# Designing an antibody Fv against HigA

The target is the bacterial killer suppression protein HigA: MDIVFESSKFEEECNNQRLLVKNHGADRAKRIRKRLDHLRYYANVLEDMRNLPGRCHELIHDRAGQLALDLDHPYRLIFEPADESIPTKSDGGLDWNQVTAVRIIGVENYHGK

The starting Fv, with its heavy chain (HC) and light chain (LC) each numbered sequentially: VH: EVQLQQSGAELVKPGASVKLSCTASGFTFTSYYMHWVKQRPEQGLEWIGRIYSGNGKTKYDPKFQGKATITADTSSNSAYLQLSSLTSEDTAVYYCSRWENKSGRDYWGQGTLVTVSA VL: DIQMTQSPSSLSASLGGKVTITCKASQDISDLLAWYQHKPGKGPRLLIHYANRLQPGIPSRFSGSGSGRDYSFSISNLEPEDIATYYCLQLYQGYTFGGGTKLEIK

Folding the sequences together gives this model.
């Protein structure tokens, strides 16, 4: 699916293996790259991520509208739908079968949330 | 029960076109990808392409662009594969398939034999 | 285009034995590899996705491993029902099947 980055700094890191490893360590950098590869190349809609490692899930409360993919504990990759109109089901929930673009927000330690 | 029922065998001449059908039942047709796969006699499998039945978006293997056209009709719960400008290389069994992402289970039709003979 | 080289093309083994099939991708495919079983007169059956995740209802004697470009599939305790052709499938960029491995049990 289509991927855009909220942060040009993080985008630069993800496009430079040495910088990504420098800022996140080898294990986390490998996981970040794998999650991004799956979003970019494997998934056509967000629903496709349910069959892969990383426990793709929606965040709640003050983070509602964002999603997470697990990295090395306690870190996760945070992103959100980037479709022009956010697709919803009849019950108002996010329609994962219609999300075709995502915006990458960054890496987060979920002990801080 | 999930079922994919494919149309019957075809015997066609070189240069003609053929349109194969795959009728779905037992699931919400508009919520799944429908894939088409080619198996040549005594040979392996080749992915042709897919359609998301809910929005009509398609993707093809580059080898089949211009050869294959995949469509869906939500009123009949059917996916279609049209093959144009047929040659002997198009003689094969053609399968339709649905991949169920949540369960990790897929379902396949019985296959349709297309024979291209002068 | 991603090419998949599957080995061997055919294989003969005894009941209760173990076999191993390999697939090599022309590039890193980030573990996006599946293994299929195909029997004559039936559609293919998904056994393993994401290189090593066994599908629901598939016996644990089937297993997958590998990463990057190099992937393996094994069947232990071979049974008569395992007579089939087996395929790997890359899902990284488009979809490419390996050439297949015809398994016979003697």

Every structure and every change in binding described here comes from prediction, not measurement.

## CDR-H3 and CDR-L2

The starting Fv is our first template, the best design so far. It has no reliable placement on HigA, so its contacts are unknown. Can the HC N101D/LC Y50W variant out-bind it?

Result: No, it is predicted to fall short. Its placement is also uncertain, so contacts cannot explain the loss.

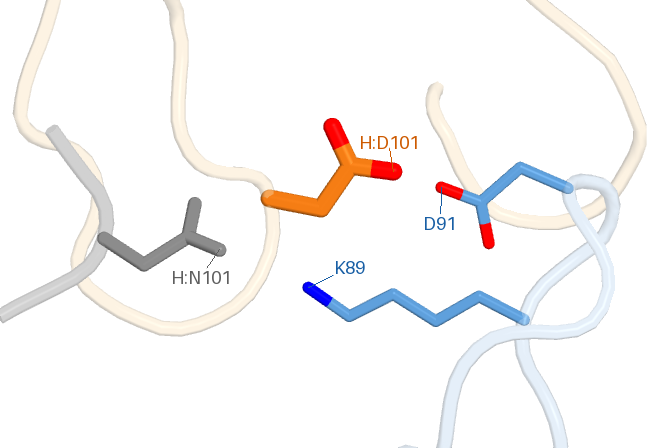
HC N101D near target K89 and D91, with the old binder laid onto the new pose; close-ups show old side chains gray, new ones orange and target residues blue. In every panel, a dashed line is a polar contact in that particular model; the description keeps to bonds found in a majority of the models.

LC R53, in CDR-L2, likewise has no known partner. What does LC R53V do to the interaction?

Result: Nothing notable; predicted binding holds. Trading the long, charged arginine for a small hydrophobe leaves the docking unresolved.

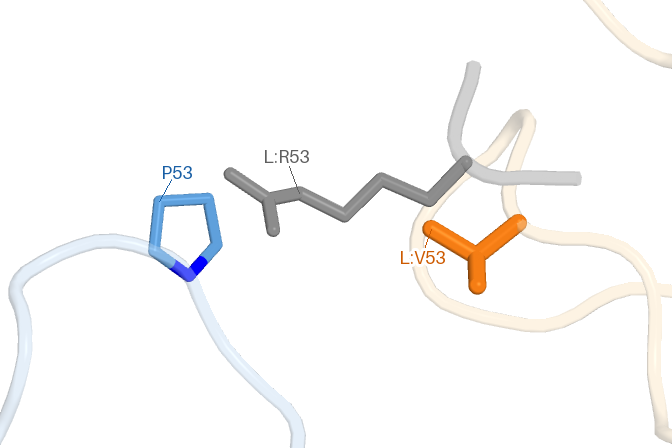
LC R53V with target P53.

Does a different mutation of that arginine, LC R53Y, make a weaker binder?

Result: Not weaker; stronger, by prediction. The Fv now docks credibly, with LC Y53 against target P53. Aromatic rings stack well on proline, which may be what valine could not offer. This design becomes the template.

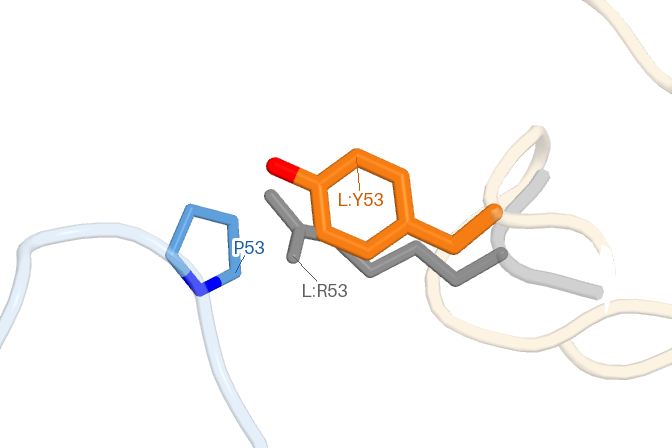
LC R53Y with target P53.

## Loops of both chains

LC Q93, in CDR-L3, rests against Y41 on a target helix. Can LC Q93G out-bind the template?

Result: No, the prediction is a tie. Glycine only grazes target Y41, suggesting that the glutamine's contact is worth little.

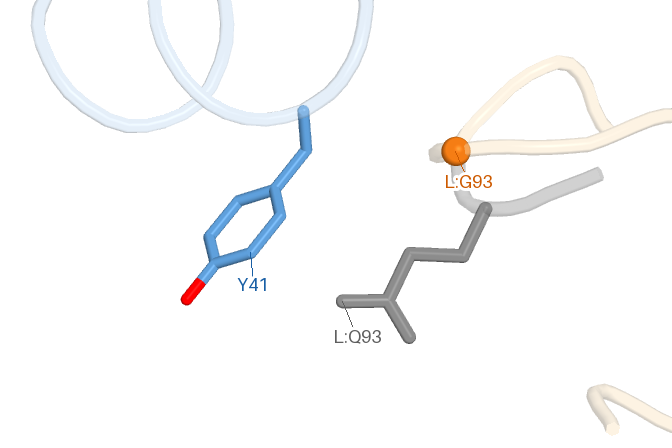
LC Q93G with target Y41.

HC S31, in CDR-H1, brushes target N97. LC S30, in CDR-L1, hydrogen-bonds to target D37 and, through its backbone, to target H38. What does HC S31K/LC S30D do to the interaction?

Result: It loosens the predicted interaction, and the docking becomes uncertain. An aspartate beside target D37 would bring like charges together, though the lysine may also contribute.

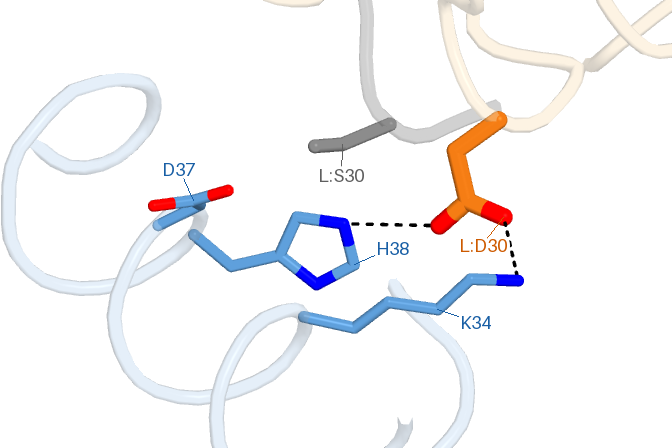
LC S30D with target K34, D37 and H38.

HC Y33, in CDR-H1, lies against target N44. Does removing its hydroxyl with HC Y33F make a weaker binder?

Result: Yes, a weaker one is predicted, with no dependable placement. Since the ring remains, this polar patch probably favors a group that can hydrogen-bond.

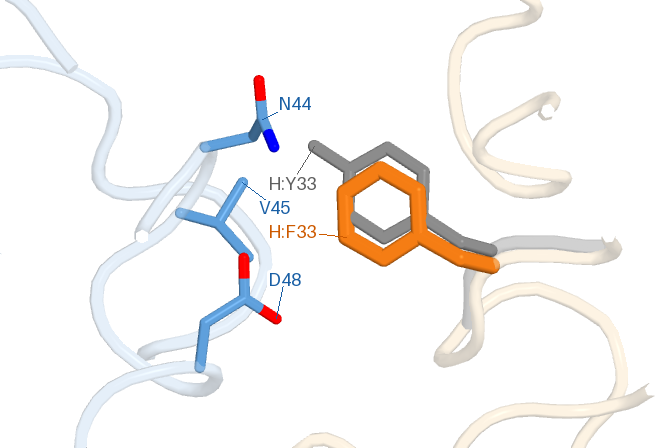
HC Y33F with target N44, V45 and D48, the variant laid onto the earlier design's pose.

Framework residue LC H49 hydrogen-bonds to the backbone of target N51, while LC L91, in CDR-L3, leans on target Y42. Can LC H49I/L91G out-bind the template?

Result: No, it falls far short in the prediction, and no clear binding mode survives. Isoleucine's side chain cannot hydrogen-bond and glycine offers nothing to pack, so either mutation, or both, could be responsible.

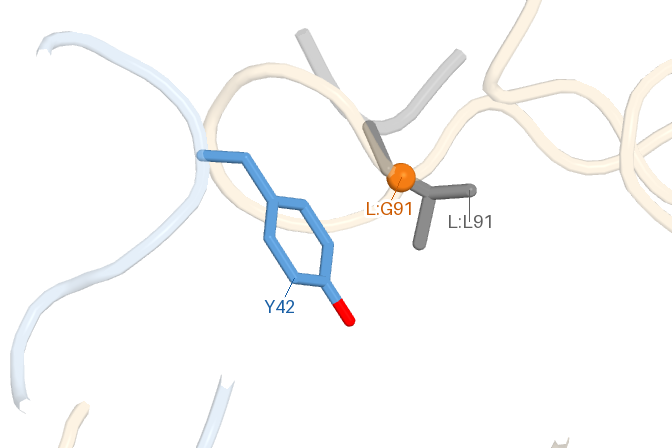
LC L91G with target Y42.

HC Y52, in CDR-H2, sits against target N97 and hydrogen-bonds to its backbone. The backbone of HC N101, in CDR-H3, bonds to target N51. What does HC Y52V/N101D do to the interaction?

Result: It loosens the modelled interaction and leaves the docking in doubt. Valine lacks tyrosine's reach and hydroxyl, and aspartate may be unwelcome near target E47 and D48. Their effects cannot be separated.

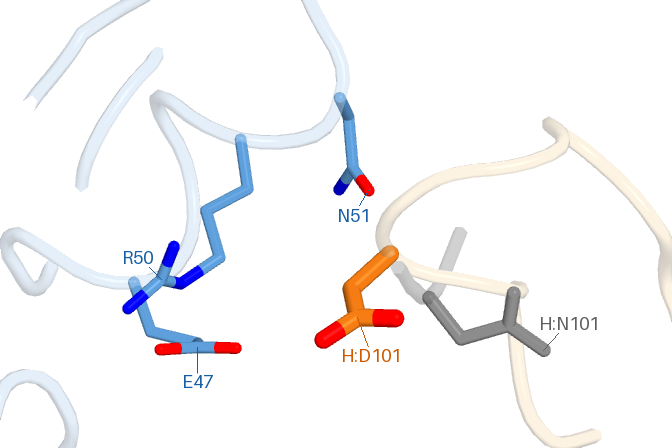
HC N101D with target E47, R50 and N51.

Back in CDR-L3, LC Q93 touches target Y41, while LC G94 has no lasting contact. Does LC Q93G/G94Y make a weaker binder?

Result: Not weaker; it is predicted to be far stronger. LC G93 forms a backbone-to-backbone hydrogen bond with target Y41, and LC D28 gains a salt bridge to target R33, although HC Y52 loses its packing against target N97.

LC Q93G alone tied, so the gain needs LC G94Y, by itself or in partnership. The tyrosine has no steady partner on the target and may instead shape the loop. Both mutations enter the template.

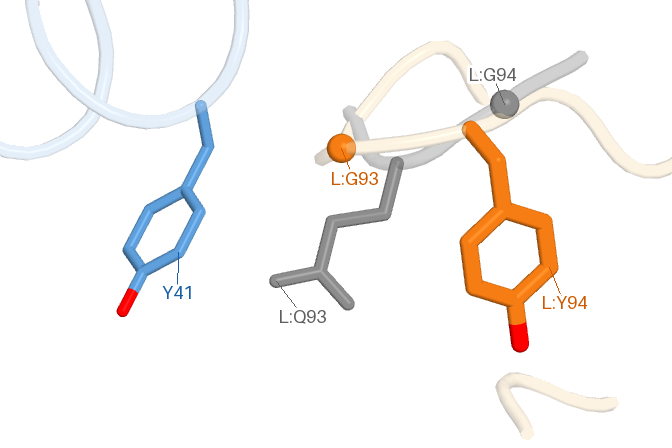
LC Q93G/G94Y with target Y41.

HC N101 now only skims target D48 and N51, and LC D31, in CDR-L1, forms a salt bridge with target K34. Can HC N101K/LC D31E out-bind the template?

Result: No, it ties in the prediction. The lysine lies against target Y42 and D48 and makes a backbone hydrogen bond to target N51. The glutamate keeps the bridge to target K34, but LC D28 loses its bridge to target R33. Gains and losses may cancel.

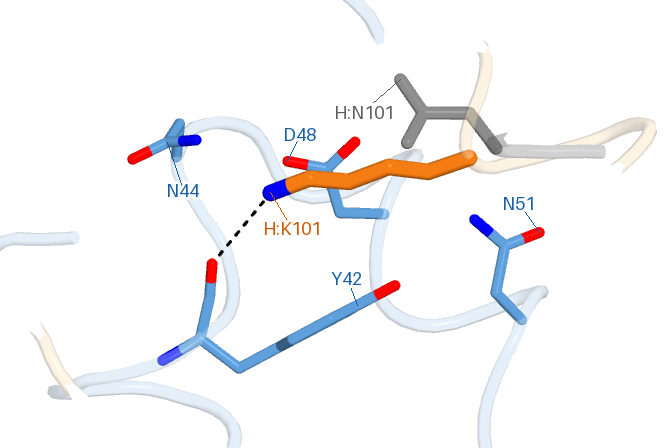
HC N101K with target Y42, N44, D48 and N51.

## Heavy-chain glycines

HC G104, in CDR-H3, makes no persistent contact with HigA. What does HC G104A do to the interaction?

Result: Nothing notable; the computed interaction holds. Alanine finds no partner either, and the loop seems to tolerate the extra methyl group.

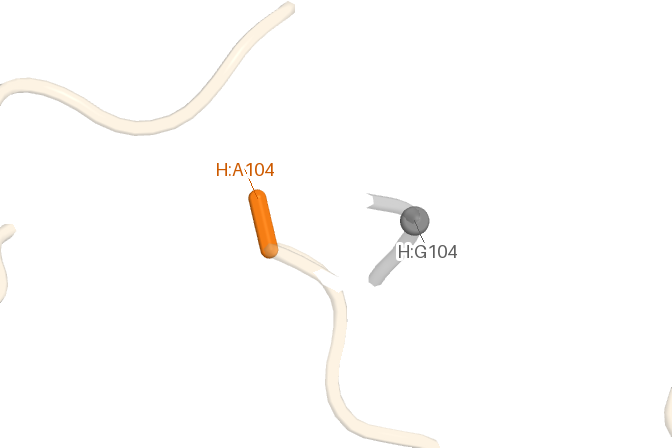
HC G104A, with the old binder laid onto the new pose and no target residue close enough to draw.

HC G54, in CDR-H2, also lacks a steady contact. Does HC G54V make a weaker binder?

Result: Not weaker; the prediction is stronger binding. Valine nestles against N97 and Q98 in a target loop, probably filling space that glycine left empty. Even polar residues offer carbon surfaces to pack against. The template takes this mutation.

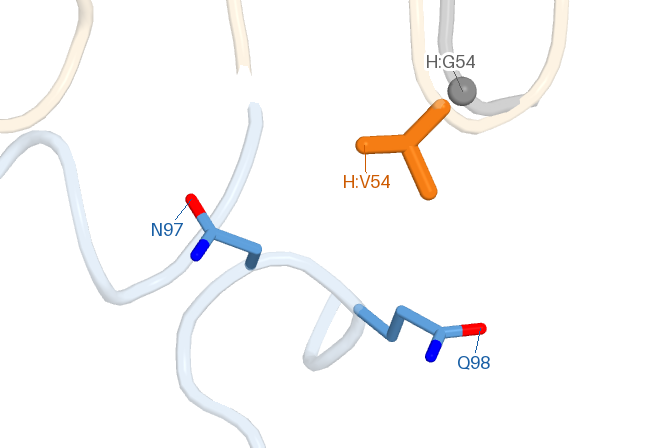
HC G54V with target N97 and Q98.

Two positions along, HC G56 has no regular partner on the target. Can HC G56R out-bind the template?

Result: No, a tie is predicted. Despite its length, arginine makes no stable contact, and it may simply face solvent.

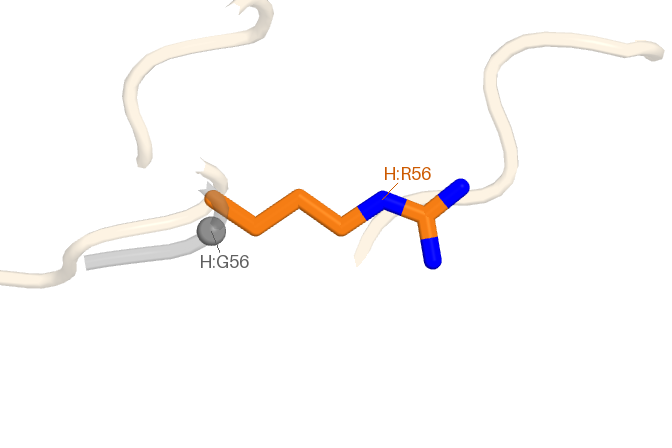
HC G56R, with no target residue close enough to draw.

## Light-chain packing

LC L91 presses against target Y42. What does LC L91A do to the interaction?

Result: It loosens the predicted interaction. Alanine still touches target Y42, but HC V54 loses contact with target Q98. Leucine's bulk probably covers the ring better and helps seat the Fv, which also fits the loss seen with LC H49I/L91G.

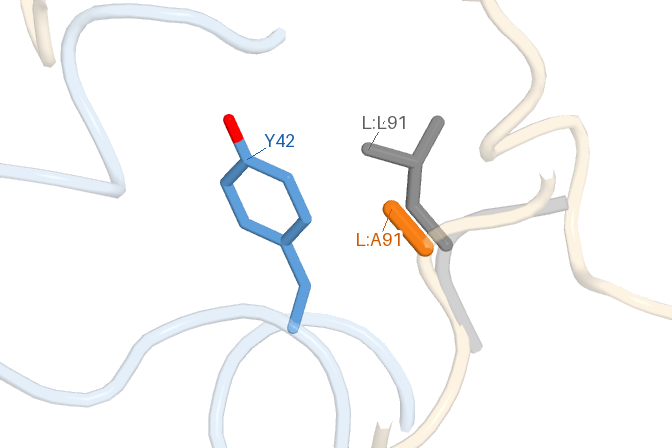
LC L91A with target Y42.

LC Y50, in CDR-L2, spans target H38, L52 and P53. Does LC Y50S make a weaker binder?

Result: Yes, weaker by prediction. Serine reaches only target P53, and HC V54 again loses target Q98. HC K59 gains a hydrogen bond to target N44 and LC D31 settles against target K34, but these apparently cannot replace the ring's broad coverage.

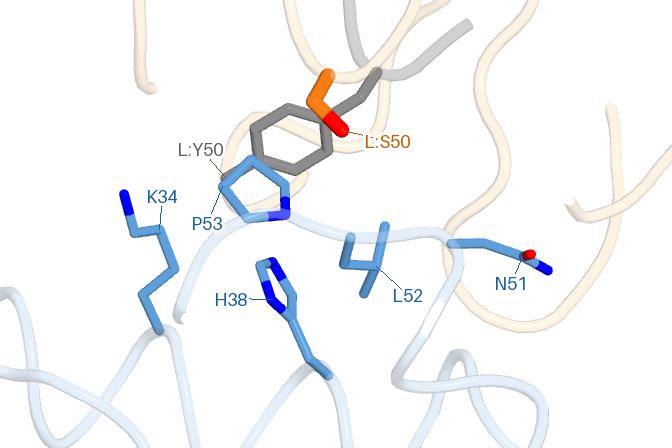
LC Y50S with target K34, H38, N51, L52 and P53.

## What HigA wants from a binder

The best design carries HC G54V and LC R53Y/Q93G/G94Y. It is predicted to bind far better than the starting Fv, through a confidently modelled interface: VH: EVQLQQSGAELVKPGASVKLSCTASGFTFTSYYMHWVKQRPEQGLEWIGRIYSVNGKTKYDPKFQGKATITADTSSNSAYLQLSSLTSEDTAVYYCSRWENKSGRDYWGQGTLVTVSA VL: DIQMTQSPSSLSASLGGKVTITCKASQDISDLLAWYQHKPGKGPRLLIHYANYLQPGIPSRFSGSGSGRDYSFSISNLEPEDIATYYCLQLYGYYTFGGGTKLEIK

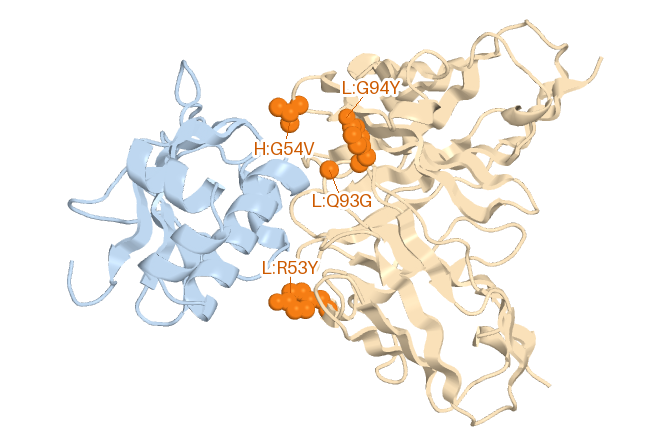
The final complex, with the target pale blue, the binder pale orange and side chains that differ from the start as orange spheres.

The predictions favor a light chain that covers HigA's aromatic and nonpolar surface: tyrosines at LC 50 and 53 around target P53, and leucine at LC 91 on target Y42. They also favor the LC G93/Y94 pair, with a backbone bond to target Y41. In the final model, LC L32 adds packing on target H38, Y42 and L52. Around this core, LC S30 and Y92 hydrogen-bond to target D37, LC H49 bonds to the backbone of target N51, and an acid at LC 31 pairs with target K34.

On the heavy chain, the predictions favor tyrosine at HC 33, whose hydroxyl bonds to target D48 in the final model, and a compact hydrophobe at HC 54 against target N97 and Q98. HC Y52, R50 and N101 add hydrogen bonds to target N97, N44 and D48, respectively.

The predictions argue against shrinking LC Y50 or L91 and against removing the HC Y33 hydroxyl. Aspartate at LC 30 or HC 101, near the target's acids, is suspect, as is replacing LC H49 or HC Y52, although these appear only in paired mutations. The larger side chains tried at HC 56 and 104 find no steady contact and bring no predicted gain.